# Nanobody side chains at the surface of a DUF6894 protein

The target is a DUF6894 domain-containing protein from Microvirga.

Target sequence: MRCFFHLVNDHEEIVDNTGIEVHDLESAKDQAQLAITELRHEIGADIDNWSGWRLDIVCSQGTLLHSMSLNNTVH

Starting nanobody, numbered sequentially along the chain: QVQLVESGGGLVQPGGSLRLSCAASGFQIDKTAITWVRQAPGKGPEWIAVITKLGIVFRTDSTKGRFTISRDNAKNTLYLQMTSLKPEDTALYYCAKSGSSGGGRAYRGPGTQVTVSS

Modelled complex:
Amino acid sequence: MRCFFHLVNDHEEIVDNTGIEVHDLESAKDQAQLAITELRHEIGADIDNWSGWRLDIVCSQGTLLHSMSLNNTVH
Amino acid sequence: QVQLVESGGGLVQPGGSLRLSCAASGFQIDKTAITWVRQAPGKGPEWIAVITKLGIVFRTDSTKGRFTISRDNAKNTLYLQMTSLKPEDTALYYCAKSGSSGGGRAYRGPGTQVTVSS
Repeated sequence: MRCFFHLVNDHEEIVDNTGIEVHDLESAKDQAQLAITELRHEIGADIDNWSGWRLDIVCSQGTLLHSMSLNNTVH
Repeated sequence: QVQLVESGGGLVQPGGSLRLSCAASGFQIDKTAITWVRQAPGKGPEWIAVITKLGIVFRTDSTKGRFTISRDNAKNTLYLQMTSLKPEDTALYYCAKSGSSGGGRAYRGPGTQVTVSS
């Protein structure tokens, strides 16, 4: 299945126009978490506030499958 | 050895468009996150956009979505599409990546100058 990963807050949306092919939703969630970790590593020091940002996993038909906060790295 | 070479800068009028390129060698562009950064005269560096190795994009709010990062893995090249350019966008633009030891932007190119002048 092809999933799109949008970064969203209350005021704007950064649209993923490419997407990735994944086996299932659980694989999409794993890819999303890896991407969040990578963003924190590369630009986390340059961003004052991560709160309010979330990563939305969307299918090719536009359905929201899952949403995860960029602050939600604690279990 | 890692090398990044930017091109596509120049002089452009306000409202214009440019596409910057960052040609990479010594590594595969889809195996690491890569960032576009700009530095205006008398200012510190400002990150513009990042593309993760998985292809997820995050962009700085200050450009209000006017700039789009993309890559071509077959050409090992990163792009920055700039539209609706303003004089405030005048800066040296370069791409950067972290090294294997982590921490910051260990590798960068010499940059390409963008000048927006009325």

All structures and outcomes described here come from computation, and none reflects a measured affinity.

## The edges of the interface

The first trial makes the CDR2 mutation V57Y, replacing a valine that only grazes target L7 and I14. The predicted effect is neutral, and the starting design remains the parent sequence. The tyrosine rests against I14 and binder T35 gains a hydrogen bond to target E42, but losses elsewhere, including the salt bridge from binder R105 to target D46, may offset these gains.

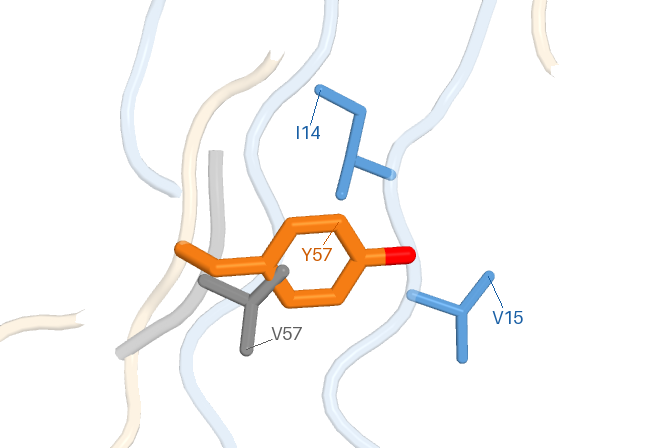
V57Y beside target I14 and V15, with the old side chain in gray, the new one in orange and target residues in blue. Here and below, any dashes link polar atoms that lie close in one sampled model; some don't hold up in repeat predictions, and the text doesn't count them.

R105Y, in CDR3, removes the arginine that pairs with target D46. The prediction is essentially unchanged, and the mutation is not kept. Tyrosine only brushes target E42 and I43, while binder W47 and T35 gain hydrogen bonds to D46 and E42 respectively, which may compensate for the missing charge pair.

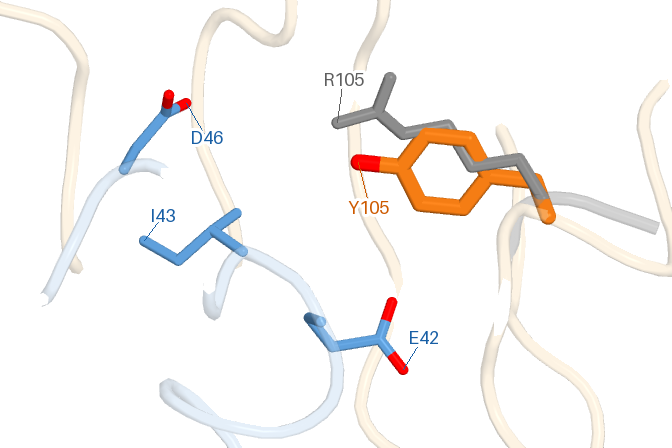
R105Y with target E42, I43 and D46.

## CDR2 and its neighbors along the target helix

L54Y places an aromatic ring where a CDR2 leucine lies against target Q31. Its predicted effect is strongly negative. The variant cannot be placed reliably on the target, so crowding by the ring against the helix is only a possible explanation.

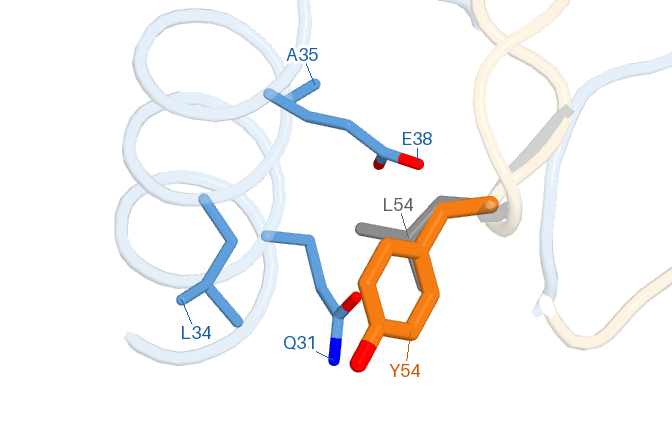
L54Y laid onto the earlier design's pose, with target Q31, L34, A35 and E38.

Binder V50, also in CDR2, contacts target I43, and the next trial enlarges it with V50W. The predicted effect is again strongly negative. No dependable binding arrangement emerges, perhaps because an indole ring cannot fit the space that valine occupies.

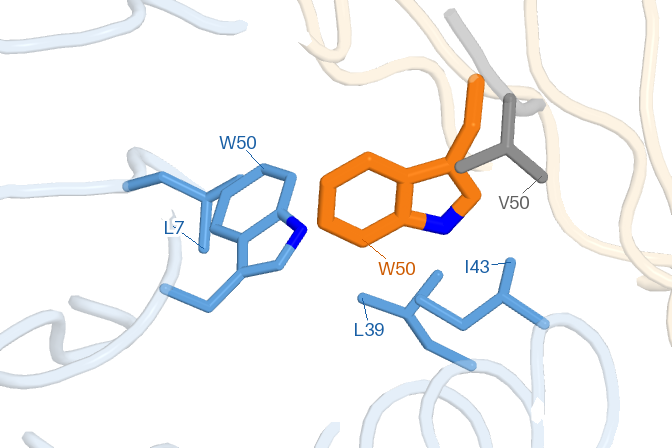
Binder mutation V50W with the target's L7, L39, I43 and W50.

T52L exchanges a small polar CDR2 residue, lying against target E38 and L39, for a longer hydrophobic one. The predicted effect is positive, and the variant becomes the parent sequence. Leucine keeps both contacts and also reaches target A35. Better coverage of this stretch of helix probably outweighs the contacts that binder L54, I56 and F58 lose with target Q31, A35 and I47, respectively.

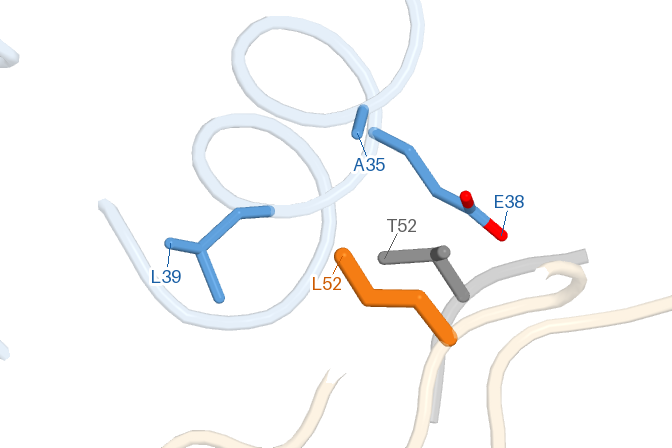
T52L against target A35, E38 and L39.

In CDR3, G103K adds a long, positively charged side chain to a position that scarcely reaches target H41. The predicted effect is negligible, so glycine stays. Lysine makes the same marginal contact and forms no salt bridge, which suggests that this position contributes little. Binder L54 regains target Q31 without evident benefit.

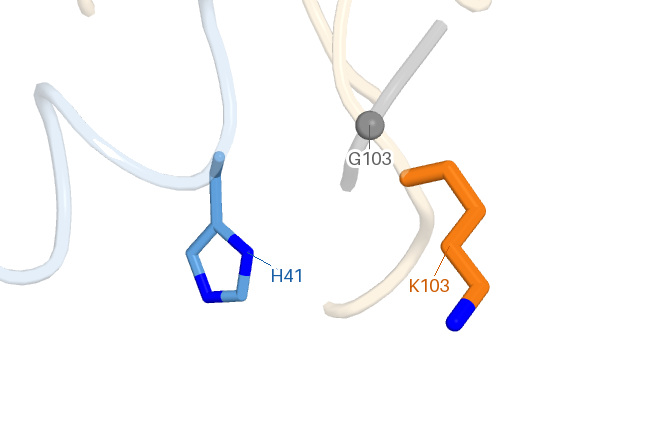
G103K near target H41.

L52F puts a phenyl ring in place of the leucine that now spans target A35, E38 and L39. A large negative effect is predicted, and the geometry of the complex becomes uncertain. Since both residues are hydrophobic, the size and rigidity of the ring are the likelier difficulty.

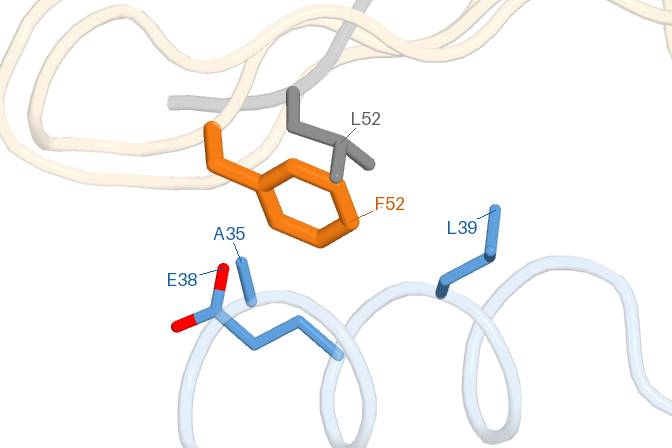
L52F with target A35, E38 and L39.

V50Y replaces the valine beside target I43 with an aromatic residue bearing a hydroxyl. The predicted effect is strongly negative, with no reliable placement of the nanobody. Together with the tryptophan result, this suggests that there is little spare room at position 50.

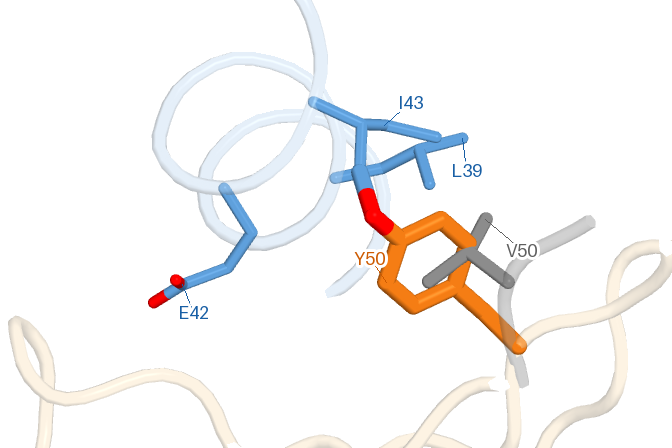
V50Y with target L39, E42 and I43.

A33N alters a CDR1 alanine that touches target E38 and E42 and hydrogen-bonds to E38 through its backbone. Here the predicted effect is negative. Asparagine retains only the E42 contact, and binder K53 trades its backbone hydrogen bond and close contact with E38 for a salt bridge. A small residue may let both loops approach the helix closely, an advantage the new charge pair apparently does not replace.

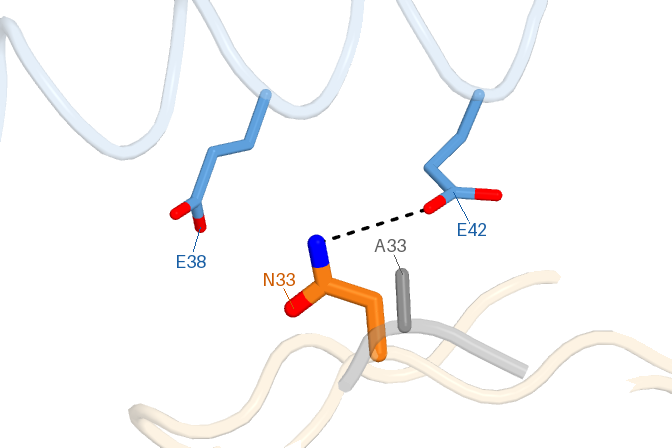
A33N beside target E38 and E42.

Binder I56, in CDR2, lies on the target strand residues F5 and L7. I56T preserves its branching but makes it shorter and more polar, and the predicted effect is strongly negative. Threonine holds L7 but loses F5, while binder R59 loses target I14. This nonpolar patch seems to need a substantial hydrophobic partner.

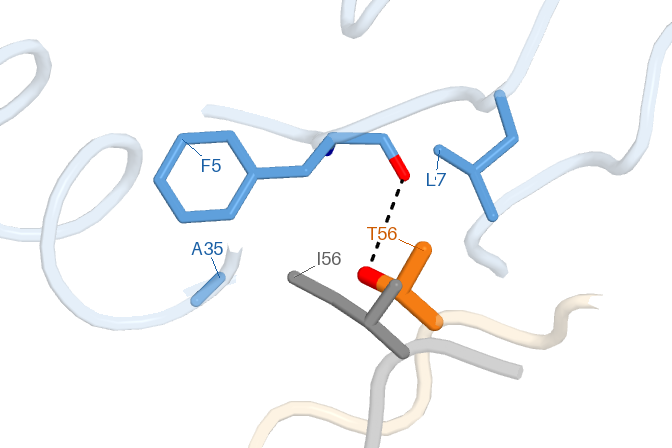
I56T with target F5, L7 and A35.

L52D introduces a carboxylate where leucine meets target A35, E38 and L39. The result is a large negative predicted effect, without a trustworthy model of the complex. Aspartate would plausibly be repelled by E38 and lose its hydration beside the two nonpolar residues.

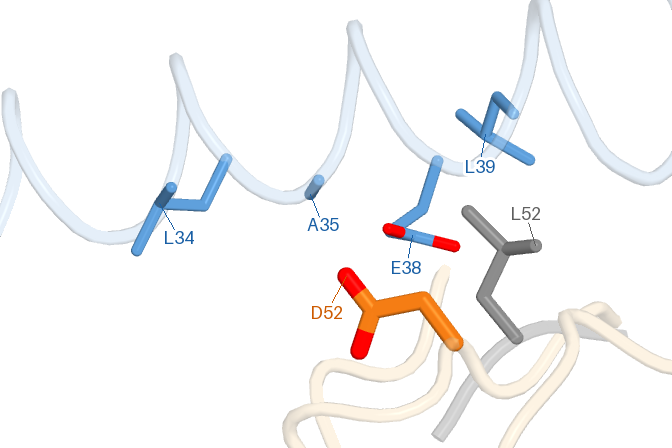
L52D with target L34, A35, E38 and L39.

V50A trims the valine touching target I43 to a single methyl group. The predicted effect is strongly negative. Alanine makes no persistent target contact, and binder F58 also loses I43, although binder L54 recovers target Q31. Position 50 thus appears to have a narrow size range, with alanine too small and the aromatic residues too large.

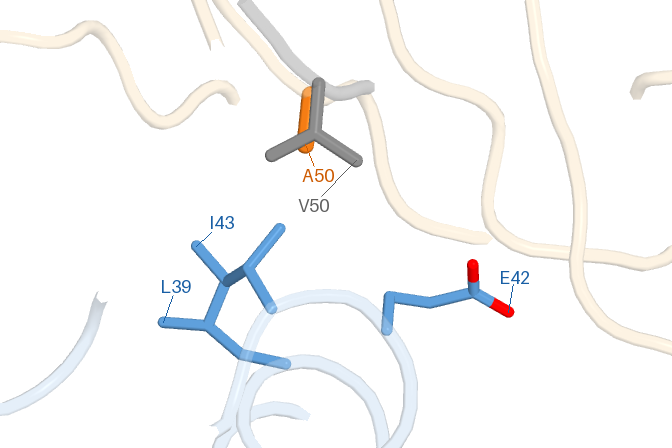
V50A with target L39, E42 and I43.

L52R brings a positive charge to the leucine site against target A35, E38 and L39. This too has a strongly negative predicted effect, leaving the binding mode unresolved. Although arginine could in principle pair with E38, its length and charge probably suit this compact, partly nonpolar site poorly. The parent sequence still carries T52L alone.

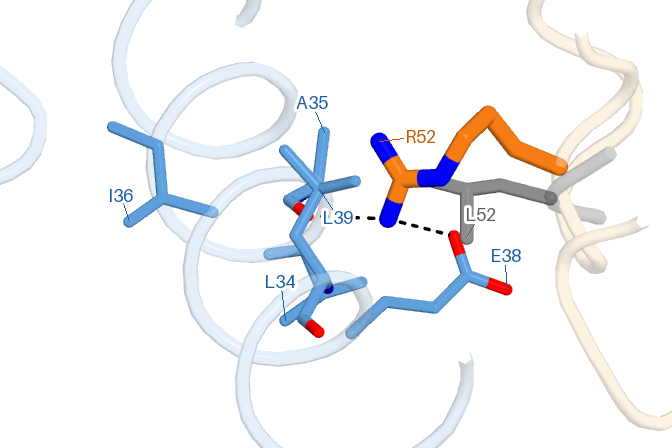
L52R with target L34, A35, I36, E38 and L39.

## The target strands at position 58

F58Y adds a hydroxyl to the CDR2 phenylalanine that sits among target L7, I14, L39, I43, W50 and W53. The predicted effect is positive, and the parent sequence becomes T52L/F58Y. Tyrosine keeps L7, I14 and L39, gives up the others, and hydrogen-bonds to the backbone of target F5.

The nanobody also shifts. Its T35 gains a hydrogen bond to target E42, and its W47 and I56 reach target I14 and D16, respectively. In exchange, binder A33 loses its hydrogen bond to target E38, K53 no longer rests against that glutamate, and I56 leaves target L7. The bond to F5 may anchor the new orientation, though its contribution cannot be separated from the rearrangement.

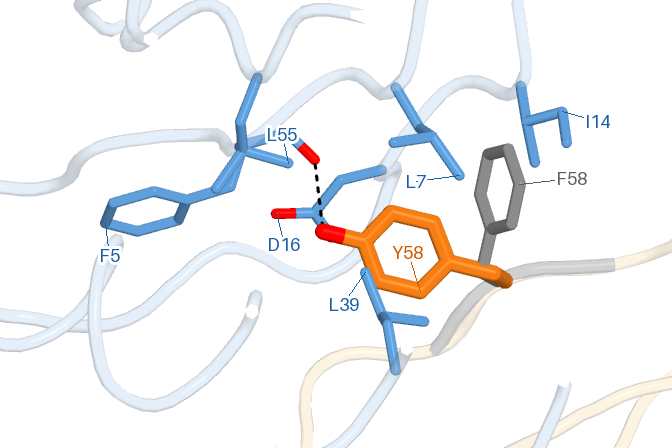
F58Y, with the old binder laid onto the new pose, among target F5, L7, I14, D16, L39 and L55.

## The two ends of the helical face

In the shifted complex, binder V50 lies against target E42, and V50K puts a lysine next to this acid. The predicted effect is strongly negative, and no convincing arrangement of the partners is found. As the other substitutions here suggest, fit seems to matter more than a possible charge pair.

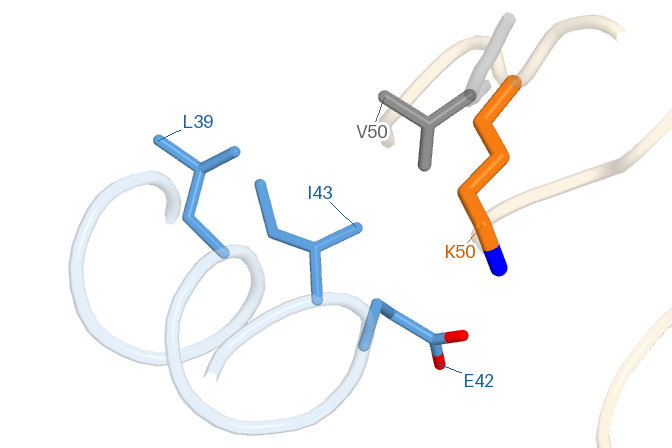
V50K with target L39, E42 and I43.

R105L substitutes a hydrophobic side chain for the CDR3 arginine that forms a salt bridge with target D46. A negative effect is predicted, so arginine is retained. Leucine finds no lasting contact, although binder K53 settles back against target E38. Losing the salt bridge is the likely cost. The neutral R105Y trial lost it too, but in a different parent sequence and with new hydrogen bonds elsewhere.

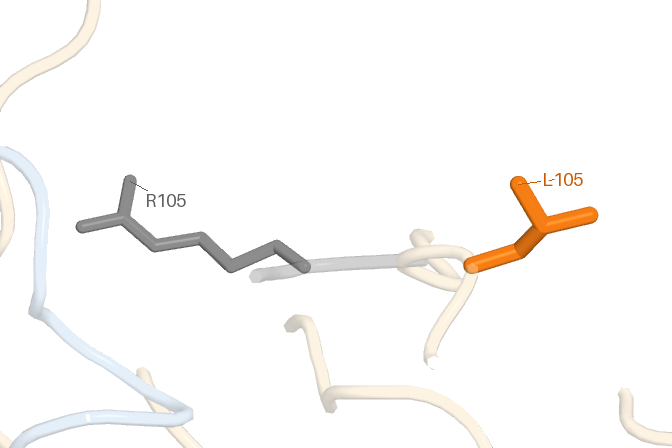
R105L, with the old binder laid onto the new pose and no target residue close enough to be drawn.

L54A shortens the CDR2 leucine that now contacts target I20 and Q31. The predicted effect is positive, and the mutation joins the parent sequence. Alanine keeps I20 but loses Q31, and binder W47 loses target I14, so the contacts alone do not explain the gain. Relief from crowding is one possibility, consistent with the poor result for tyrosine here.

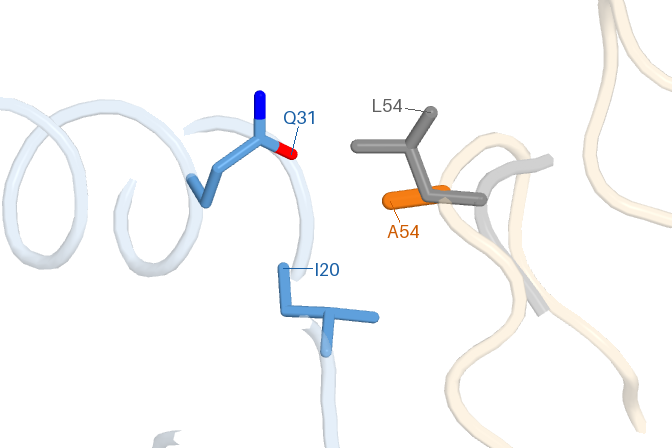
L54A beside target I20 and Q31.

## The interface as a whole

The best design overall is T52L/L54A/F58Y. Relative to the start, its predicted effect is strongly positive, although confidence in the modelled interface is only moderate.

Final sequence: QVQLVESGGGLVQPGGSLRLSCAASGFQIDKTAITWVRQAPGKGPEWIAVILKAGIVYRTDSTKGRFTISRDNAKNTLYLQMTSLKPEDTALYYCAKSGSSGGGRAYRGPGTQVTVSS

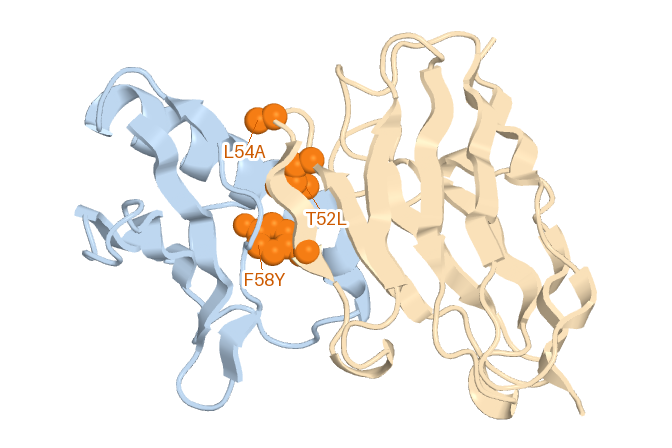
The final complex, with the target in pale blue, the binder in pale orange and the T52L/L54A/F58Y side chains as orange spheres.

The predictions favor a binder whose CDR2 fits closely across the target's helix and strands. Among the residues tried, that means leucine at 52 against target A35, E38 and L39, isoleucine at 56 against F5, and tyrosine at 58 to combine nonpolar contact with a hydrogen bond to the F5 backbone. Valine is preferred at 50, and a small alanine at 54 beside target I20.

Around this core, the favored design meets the target's acidic residues with polar groups. Binder K53 hydrogen-bonds to E38 through its backbone, binder T35 and S98 bond to E42, and binder R105 pairs with D46, while framework W47 covers target I43 and D46. Of these positions only 105 is varied, and its charge seems helpful in context rather than indispensable. Nearby, alanine is preferred to asparagine at 33.

The predictions argue against aromatic rings at 50, 52 and 54, lysine at 50, either charge at 52, and shortening V50 to alanine or I56 to threonine. At these closely fitted positions, they favor a nonpolar side chain of matching size over added bulk or charge.